# Shaping a nanobody for an acidic, partly hydrophobic site on HigA

How does a binder cover a surface where greasy side chains lie beside a cluster of glutamates? Hydrophobic groups favor burial, while carboxylates give up their water reluctantly unless offered a polar partner. This largely helical site belongs to a Pseudomonas addiction module antidote protein of the HigA family.

Target sequence: MKTNGMRPVHPGEVLHEEFLLELGITPTTLARALKVSVPTVNDIIRERRDVSADMAIRLARYFGTSADFWMNLQSACALATAYAANGEQIVHEVEPLAGRG

Starting nanobody: EVQLLESGGGLVQPGGSLRLSCAASGFRFAFNRFSWVRQAPGKGPEWVSGIEQDSGSIYYADSVKGRFTISRDNSKNTLYLQMNSLRAEDTAVYYCAKVRPAGGWTDLSYRGQGTLVTVSS

All structures here are modeled, so every effect on binding is a prediction and not a measurement. Numbering runs sequentially along each chain, without an antibody scheme.

At the start, the binder's CDR1 sets R28 against target E13, E17 and E18, F31 against a mostly hydrophobic patch, and N32 in a hydrogen bond with target E18. In CDR2, Q53 rests on target F69 and D54 bonds to target S66. CDR3 brings K98 and S109 to target E22, P101 to target F19, E22 and L23, and A102 to target F63. Each design makes one substitution in the parent sequence, meaning the best sequence so far.

## P101K

Binder P101 in CDR3 lies against target F19, E22 and L23. What happens if a lysine takes its place?

The substitution is predicted to weaken binding, so proline stays. The design cannot be placed reliably on the target, but a long, charged chain plausibly suits the two hydrophobic neighbors less well than a compact ring.

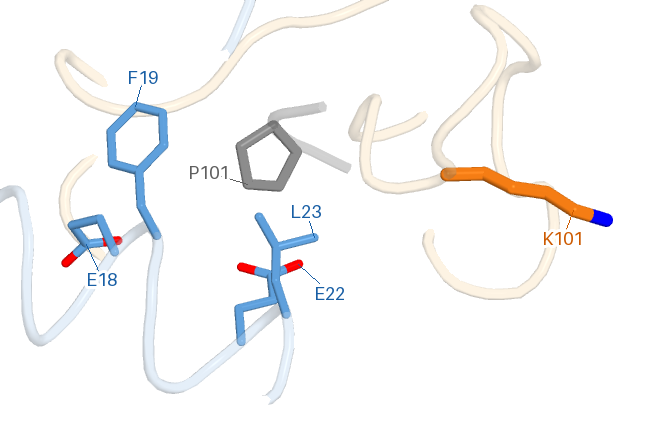
P101K laid onto the parent's pose, with the old side chain gray, the new one orange, and target E18, F19, E22 and L23 blue. Throughout, dashed lines are the polar contacts of just the one model drawn; only those that persist from model to model count as bonds in the text.

## R100E

Next door, binder R100 only grazes target E22. Does reversing its charge matter?

It does: the design is a poorer predicted binder and is set aside. Its binding geometry is uncertain, though repulsion between the new glutamate and the acidic target is a reasonable inference.

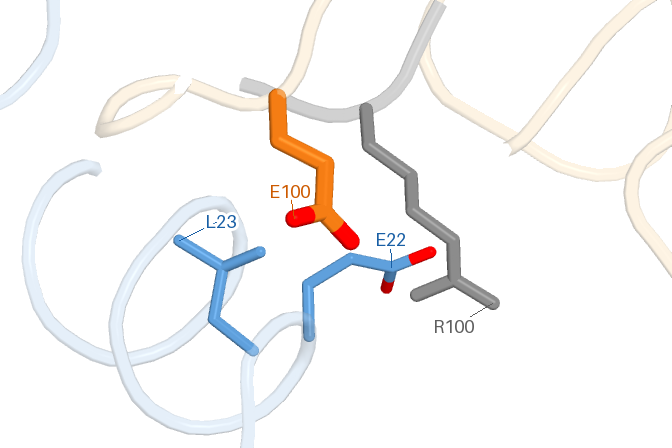
R100E beside target E22 and L23.

## P101I

Return to binder P101 and its contacts with target F19, E22 and L23. How does a hydrophobic isoleucine fare here?

It is predicted to be damaging, and proline is retained. No dependable arrangement of the complex emerges. Since both a charged and a greasy replacement lose ground, proline's shape or its restraint on the loop may be what counts.

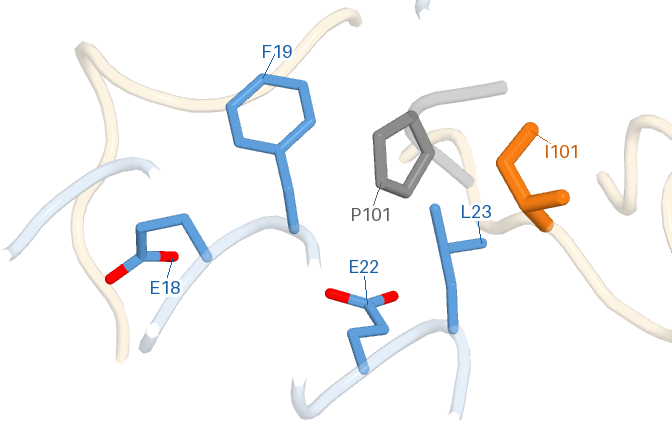
P101I superimposed on the parent's pose, with target E18, F19, E22 and L23.

## T106G

Binder T106 in CDR3 makes no lasting contact with the target. What follows from removing its side chain?

The substitution is predicted to be tolerated, with no clear gain, and is not carried forward. Glycine also stays out of contact, suggesting that this side chain matters little. Elsewhere, binder R28 gains a salt bridge to target E18.

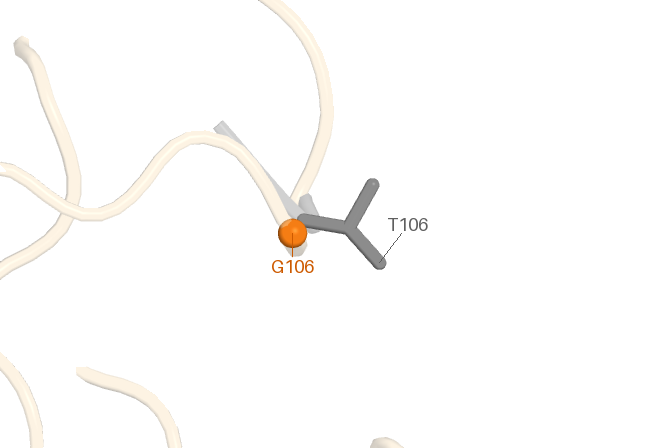
T106G, with no target residue close enough to draw.

## D54E

In CDR2, binder D54 hydrogen-bonds to target S66. What if the acid is one carbon longer?

Predicted binding is about the same, and aspartate remains. The model does not settle on a trustworthy placement, so we cannot say whether the hydrogen bond survives.

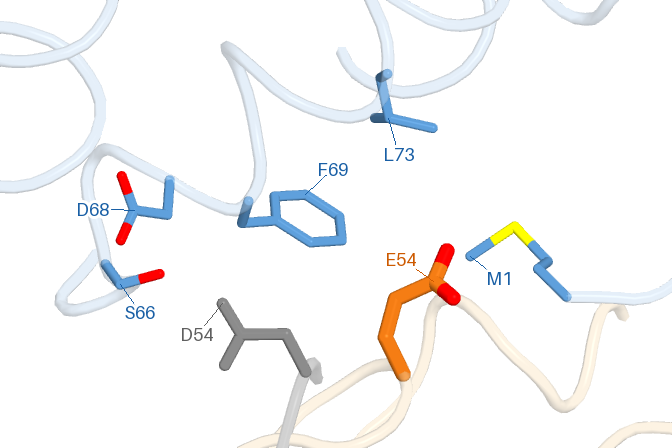
D54E with target M1, S66, D68, F69 and L73.

## R28M

Binder R28 in CDR1 forms salt bridges with target E13 and E17 and leans on E18. How does an uncharged methionine compare?

The two are about level by the score, and the parent sequence keeps arginine. Methionine lies along target E13, V14, E17 and E18, with a backbone hydrogen bond to E18, while binder F31 loses its contact with that glutamate. The new interactions may offset the missing salt bridges.

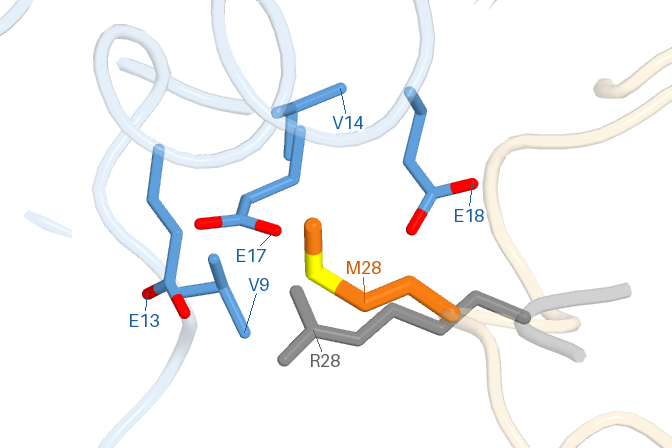
R28M among target V9, E13, V14, E17 and E18.

## E52N

Binder E52 in CDR2 brushes the target loop at G64, T65 and S66. What does a shorter, neutral asparagine do?

It is predicted to strengthen binding, and E52N enters the parent sequence. Asparagine keeps only a faint contact with target S66, and two hydrogen bonds disappear: binder N32 to target E18, and binder S109 to target E22. These contacts do not explain the gain, though shedding a negative charge near an acidic target may help.

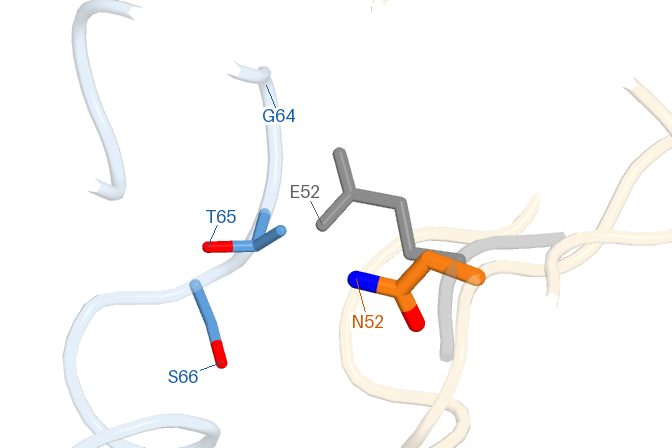
E52N next to target G64, T65 and S66.

## S109D

Binder S109 in CDR3 now sits at the very edge of contact with target E22. How is an aspartate received?

This design is inferior by the score, so serine stays. Its position on the target is unresolved, but two carboxylates brought close together would be expected to repel.

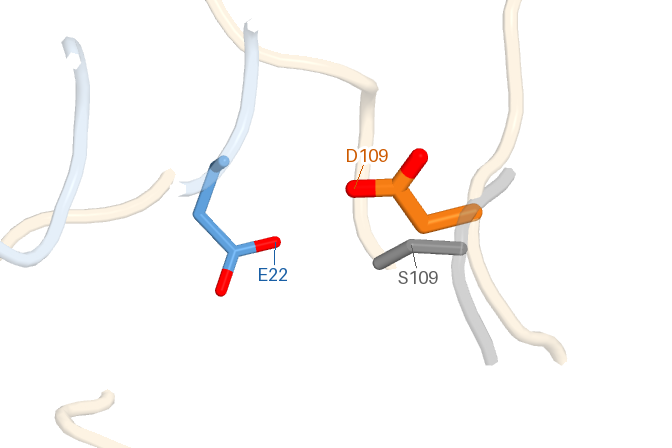
S109D near target E22.

## G104D

Binder G104, also in CDR3, has no consistent partner on the target. What does aspartate do in this position?

Here it is predicted to be advantageous, and the parent sequence becomes E52N+G104D. The aspartate finds no regular partner either, so contacts leave the result unexplained. One possibility is that replacing a flexible glycine steadies the loop.

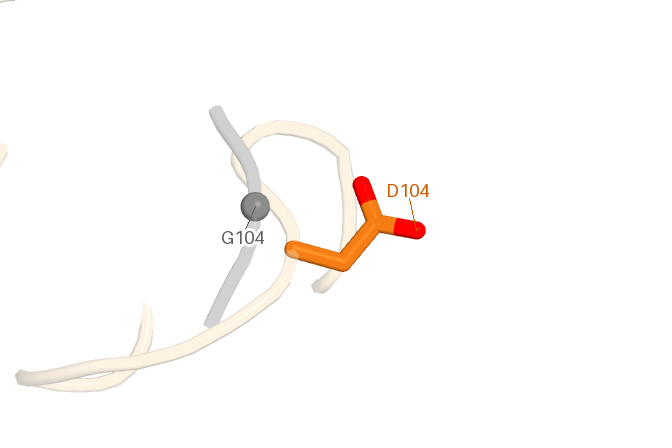
G104D, with no target residue near enough to be shown.

## G56S

In CDR2, binder G56 likewise lacks a persistent target contact. Does adding a small hydroxyl-bearing side chain change anything?

The design is a better predicted binder, making E52N+G56S+G104D the parent sequence. Serine just reaches target S66. So light a touch is a thin explanation, and an effect on loop shape may contribute.

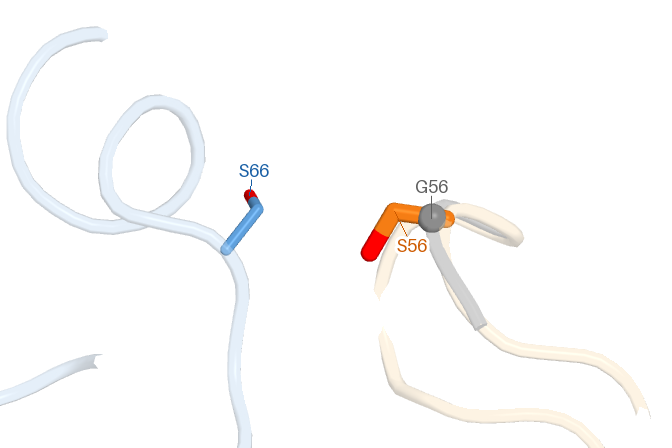
G56S beside target S66.

## A102L

Binder A102 in CDR3 rests its methyl group on target F63. What comes of offering that ring a larger hydrophobic partner, leucine?

The substitution is predicted to be severely damaging and is dropped. Leucine touches target L23 as well as F63, but more contact need not mean a better fit. Its bulk probably strains the way the loop sits on the target.

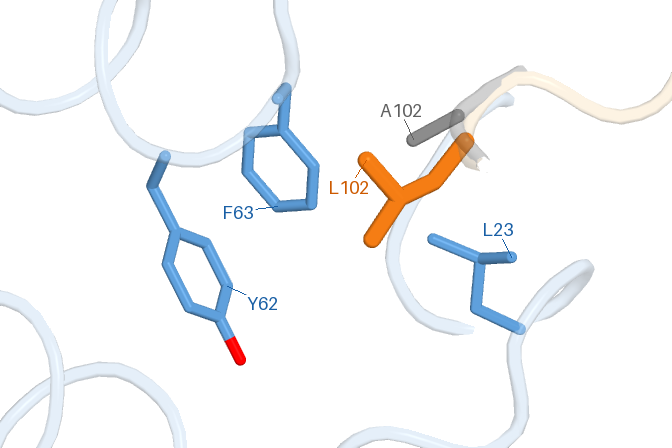
A102L with target L23, Y62 and F63.

## F31P

Binder F31 in CDR1 nestles among target V9, V14, E18, F69 and L73. What happens when proline replaces the aromatic ring?

Binding is predicted to weaken, and phenylalanine is kept. Proline reaches only target E18 and F69, although binder R28 gains packing against target E13 and E18. Losing the three aliphatic partners is the likely cost, perhaps along with a changed backbone.

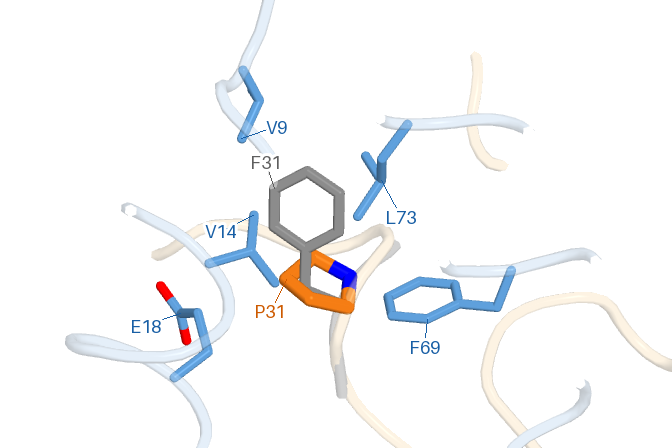
F31P among target V9, V14, E18, F69 and L73.

## A102M

Consider binder A102 against target F63 again. How does a flexible, unbranched methionine fare?

It gives a poorer predicted binder, though the loss is smaller than with leucine, and alanine stays. Methionine also contacts target L23 and F63. Its flexibility may relieve some of the presumed crowding.

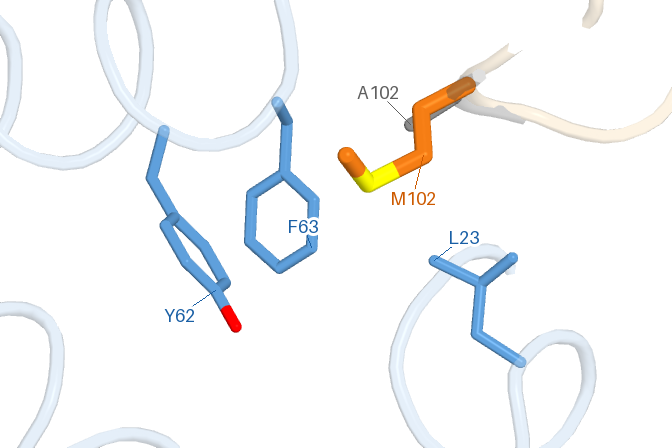
A102M facing target L23, Y62 and F63.

## A102I

Isoleucine branches right beside the backbone. What does it do where binder A102 meets target F63?

The design is far inferior by the score and is not adopted. Once again the side chain touches target L23 and F63. All three larger residues lose, the branched ones most, which suggests a tight space with little room for adjustment.

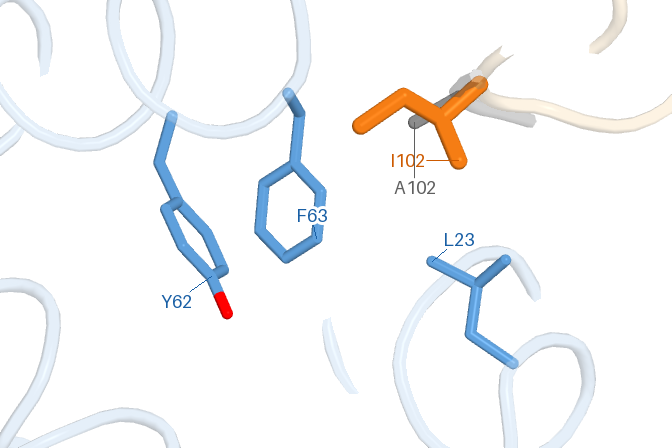
A102I alongside target L23, Y62 and F63.

## K98N

Binder K98 in CDR3 makes a salt bridge with target E22. What is the effect of asparagine here?

The substitution is predicted to be damaging, so lysine remains. Shorter and uncharged, asparagine holds no stable contact with the target. The likely cause is the loss of the salt bridge with nothing to replace it.

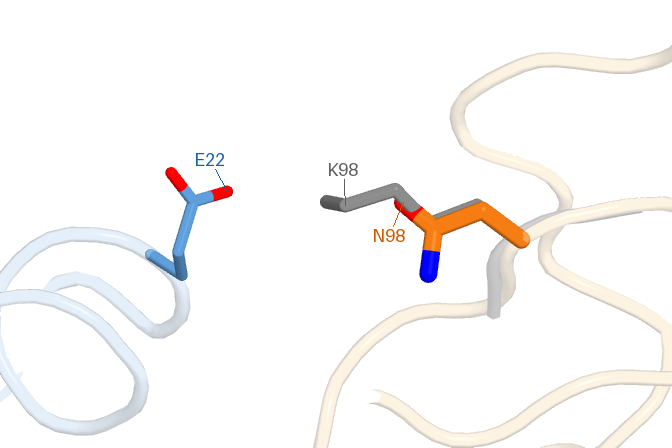
K98N near target E22.

## S109K

Binder S109 only skims that same target E22. What if it carries a positive charge?

Lysine is predicted to be tolerated without clear benefit, and the parent sequence keeps serine. A salt bridge to target E22 forms, but the hydrogen bond from binder N32 to target E18, present again in the current parent, is lost. The two may cancel, or a second cation may add little where binder K98 already serves.

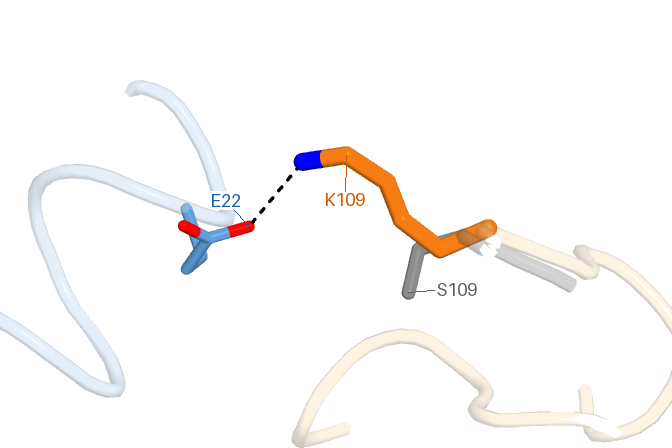
S109K beside target E22.

## F31Y

The ring of binder F31 contacts target V9, V14, E18, F69 and L73. How does the patch respond to tyrosine's added hydroxyl?

Predicted binding is essentially unchanged, and phenylalanine stays. Tyrosine keeps the same partners. Taken with the proline result, this suggests that the aromatic ring does the work.

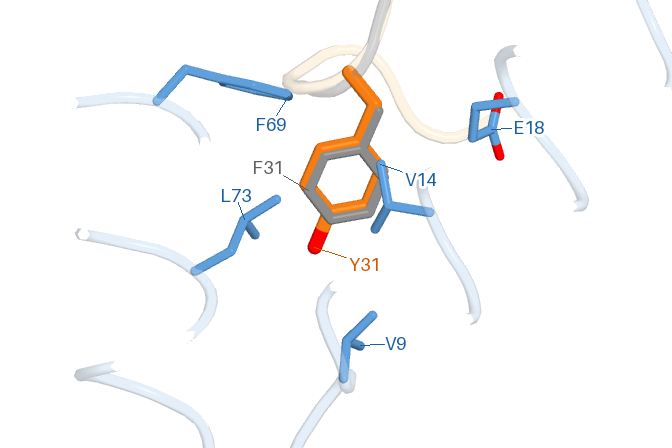
F31Y surrounded by target V9, V14, E18, F69 and L73.

## S56Y

Binder S56 in CDR2 makes glancing contact with target S66. What does a much larger hydroxyl-bearing residue bring?

Tyrosine is predicted to weaken binding, so serine is retained. The ring sits more fully against target S66, yet that contact does not pay. Since serine outranks both glycine and tyrosine, the position may favor a side chain only if it is small.

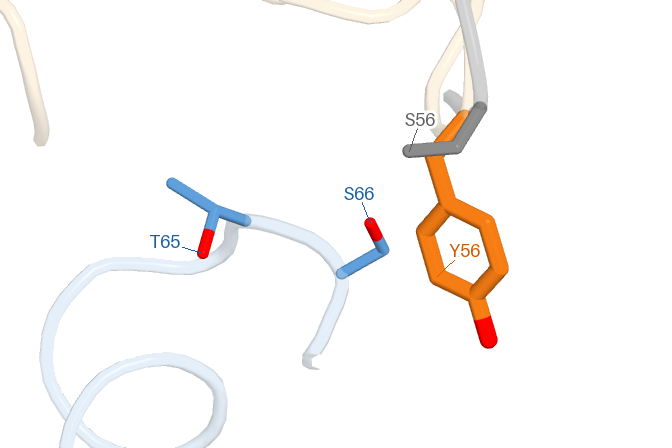
S56Y next to target T65 and S66.

## E52N+G56S+G104D

The best design overall carries these three substitutions and is a far better predicted binder than the start, although its modeled interface is only moderately confident.

Final nanobody: EVQLLESGGGLVQPGGSLRLSCAASGFRFAFNRFSWVRQAPGKGPEWVSGINQDSSSIYYADSVKGRFTISRDNSKNTLYLQMNSLRAEDTAVYYCAKVRPAGDWTDLSYRGQGTLVTVSS

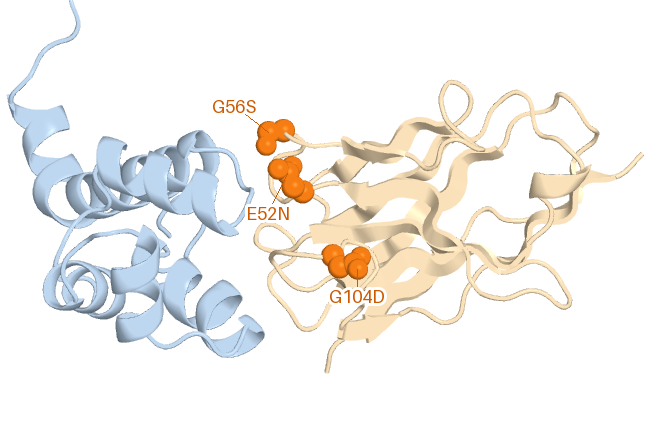
The whole final complex, with the target pale blue, the binder pale orange, and the side chains of E52N+G56S+G104D as orange spheres.

What, then, does this target want from a binder? For packing, the predictions favor an aromatic ring at binder position 31 against target V9, V14, E18, F69 and L73, proline at 101 against target F19, E22 and L23, and a small alanine at 102 against target F63.

Among the acids, they favor binder K98 paired with target E22, and R100, which in the final model hydrogen-bonds to the backbone of target E22 and lies against L23. Binder R28 bridges target E13, E17 and E18, though methionine does about as well. Binder N32, Q53 and D54 complete the interface at target E18, F69 and S66, respectively.

The predicted gains come from positions with little or no direct contact: neutral asparagine at binder 52, small serine at 56 and aspartate at 104. The predictions argue against bulk at binder 102 or 56, against giving up the aromatic ring at 31, the proline at 101 or the lysine at 98, and against acids at 100 or 109, close to target E22.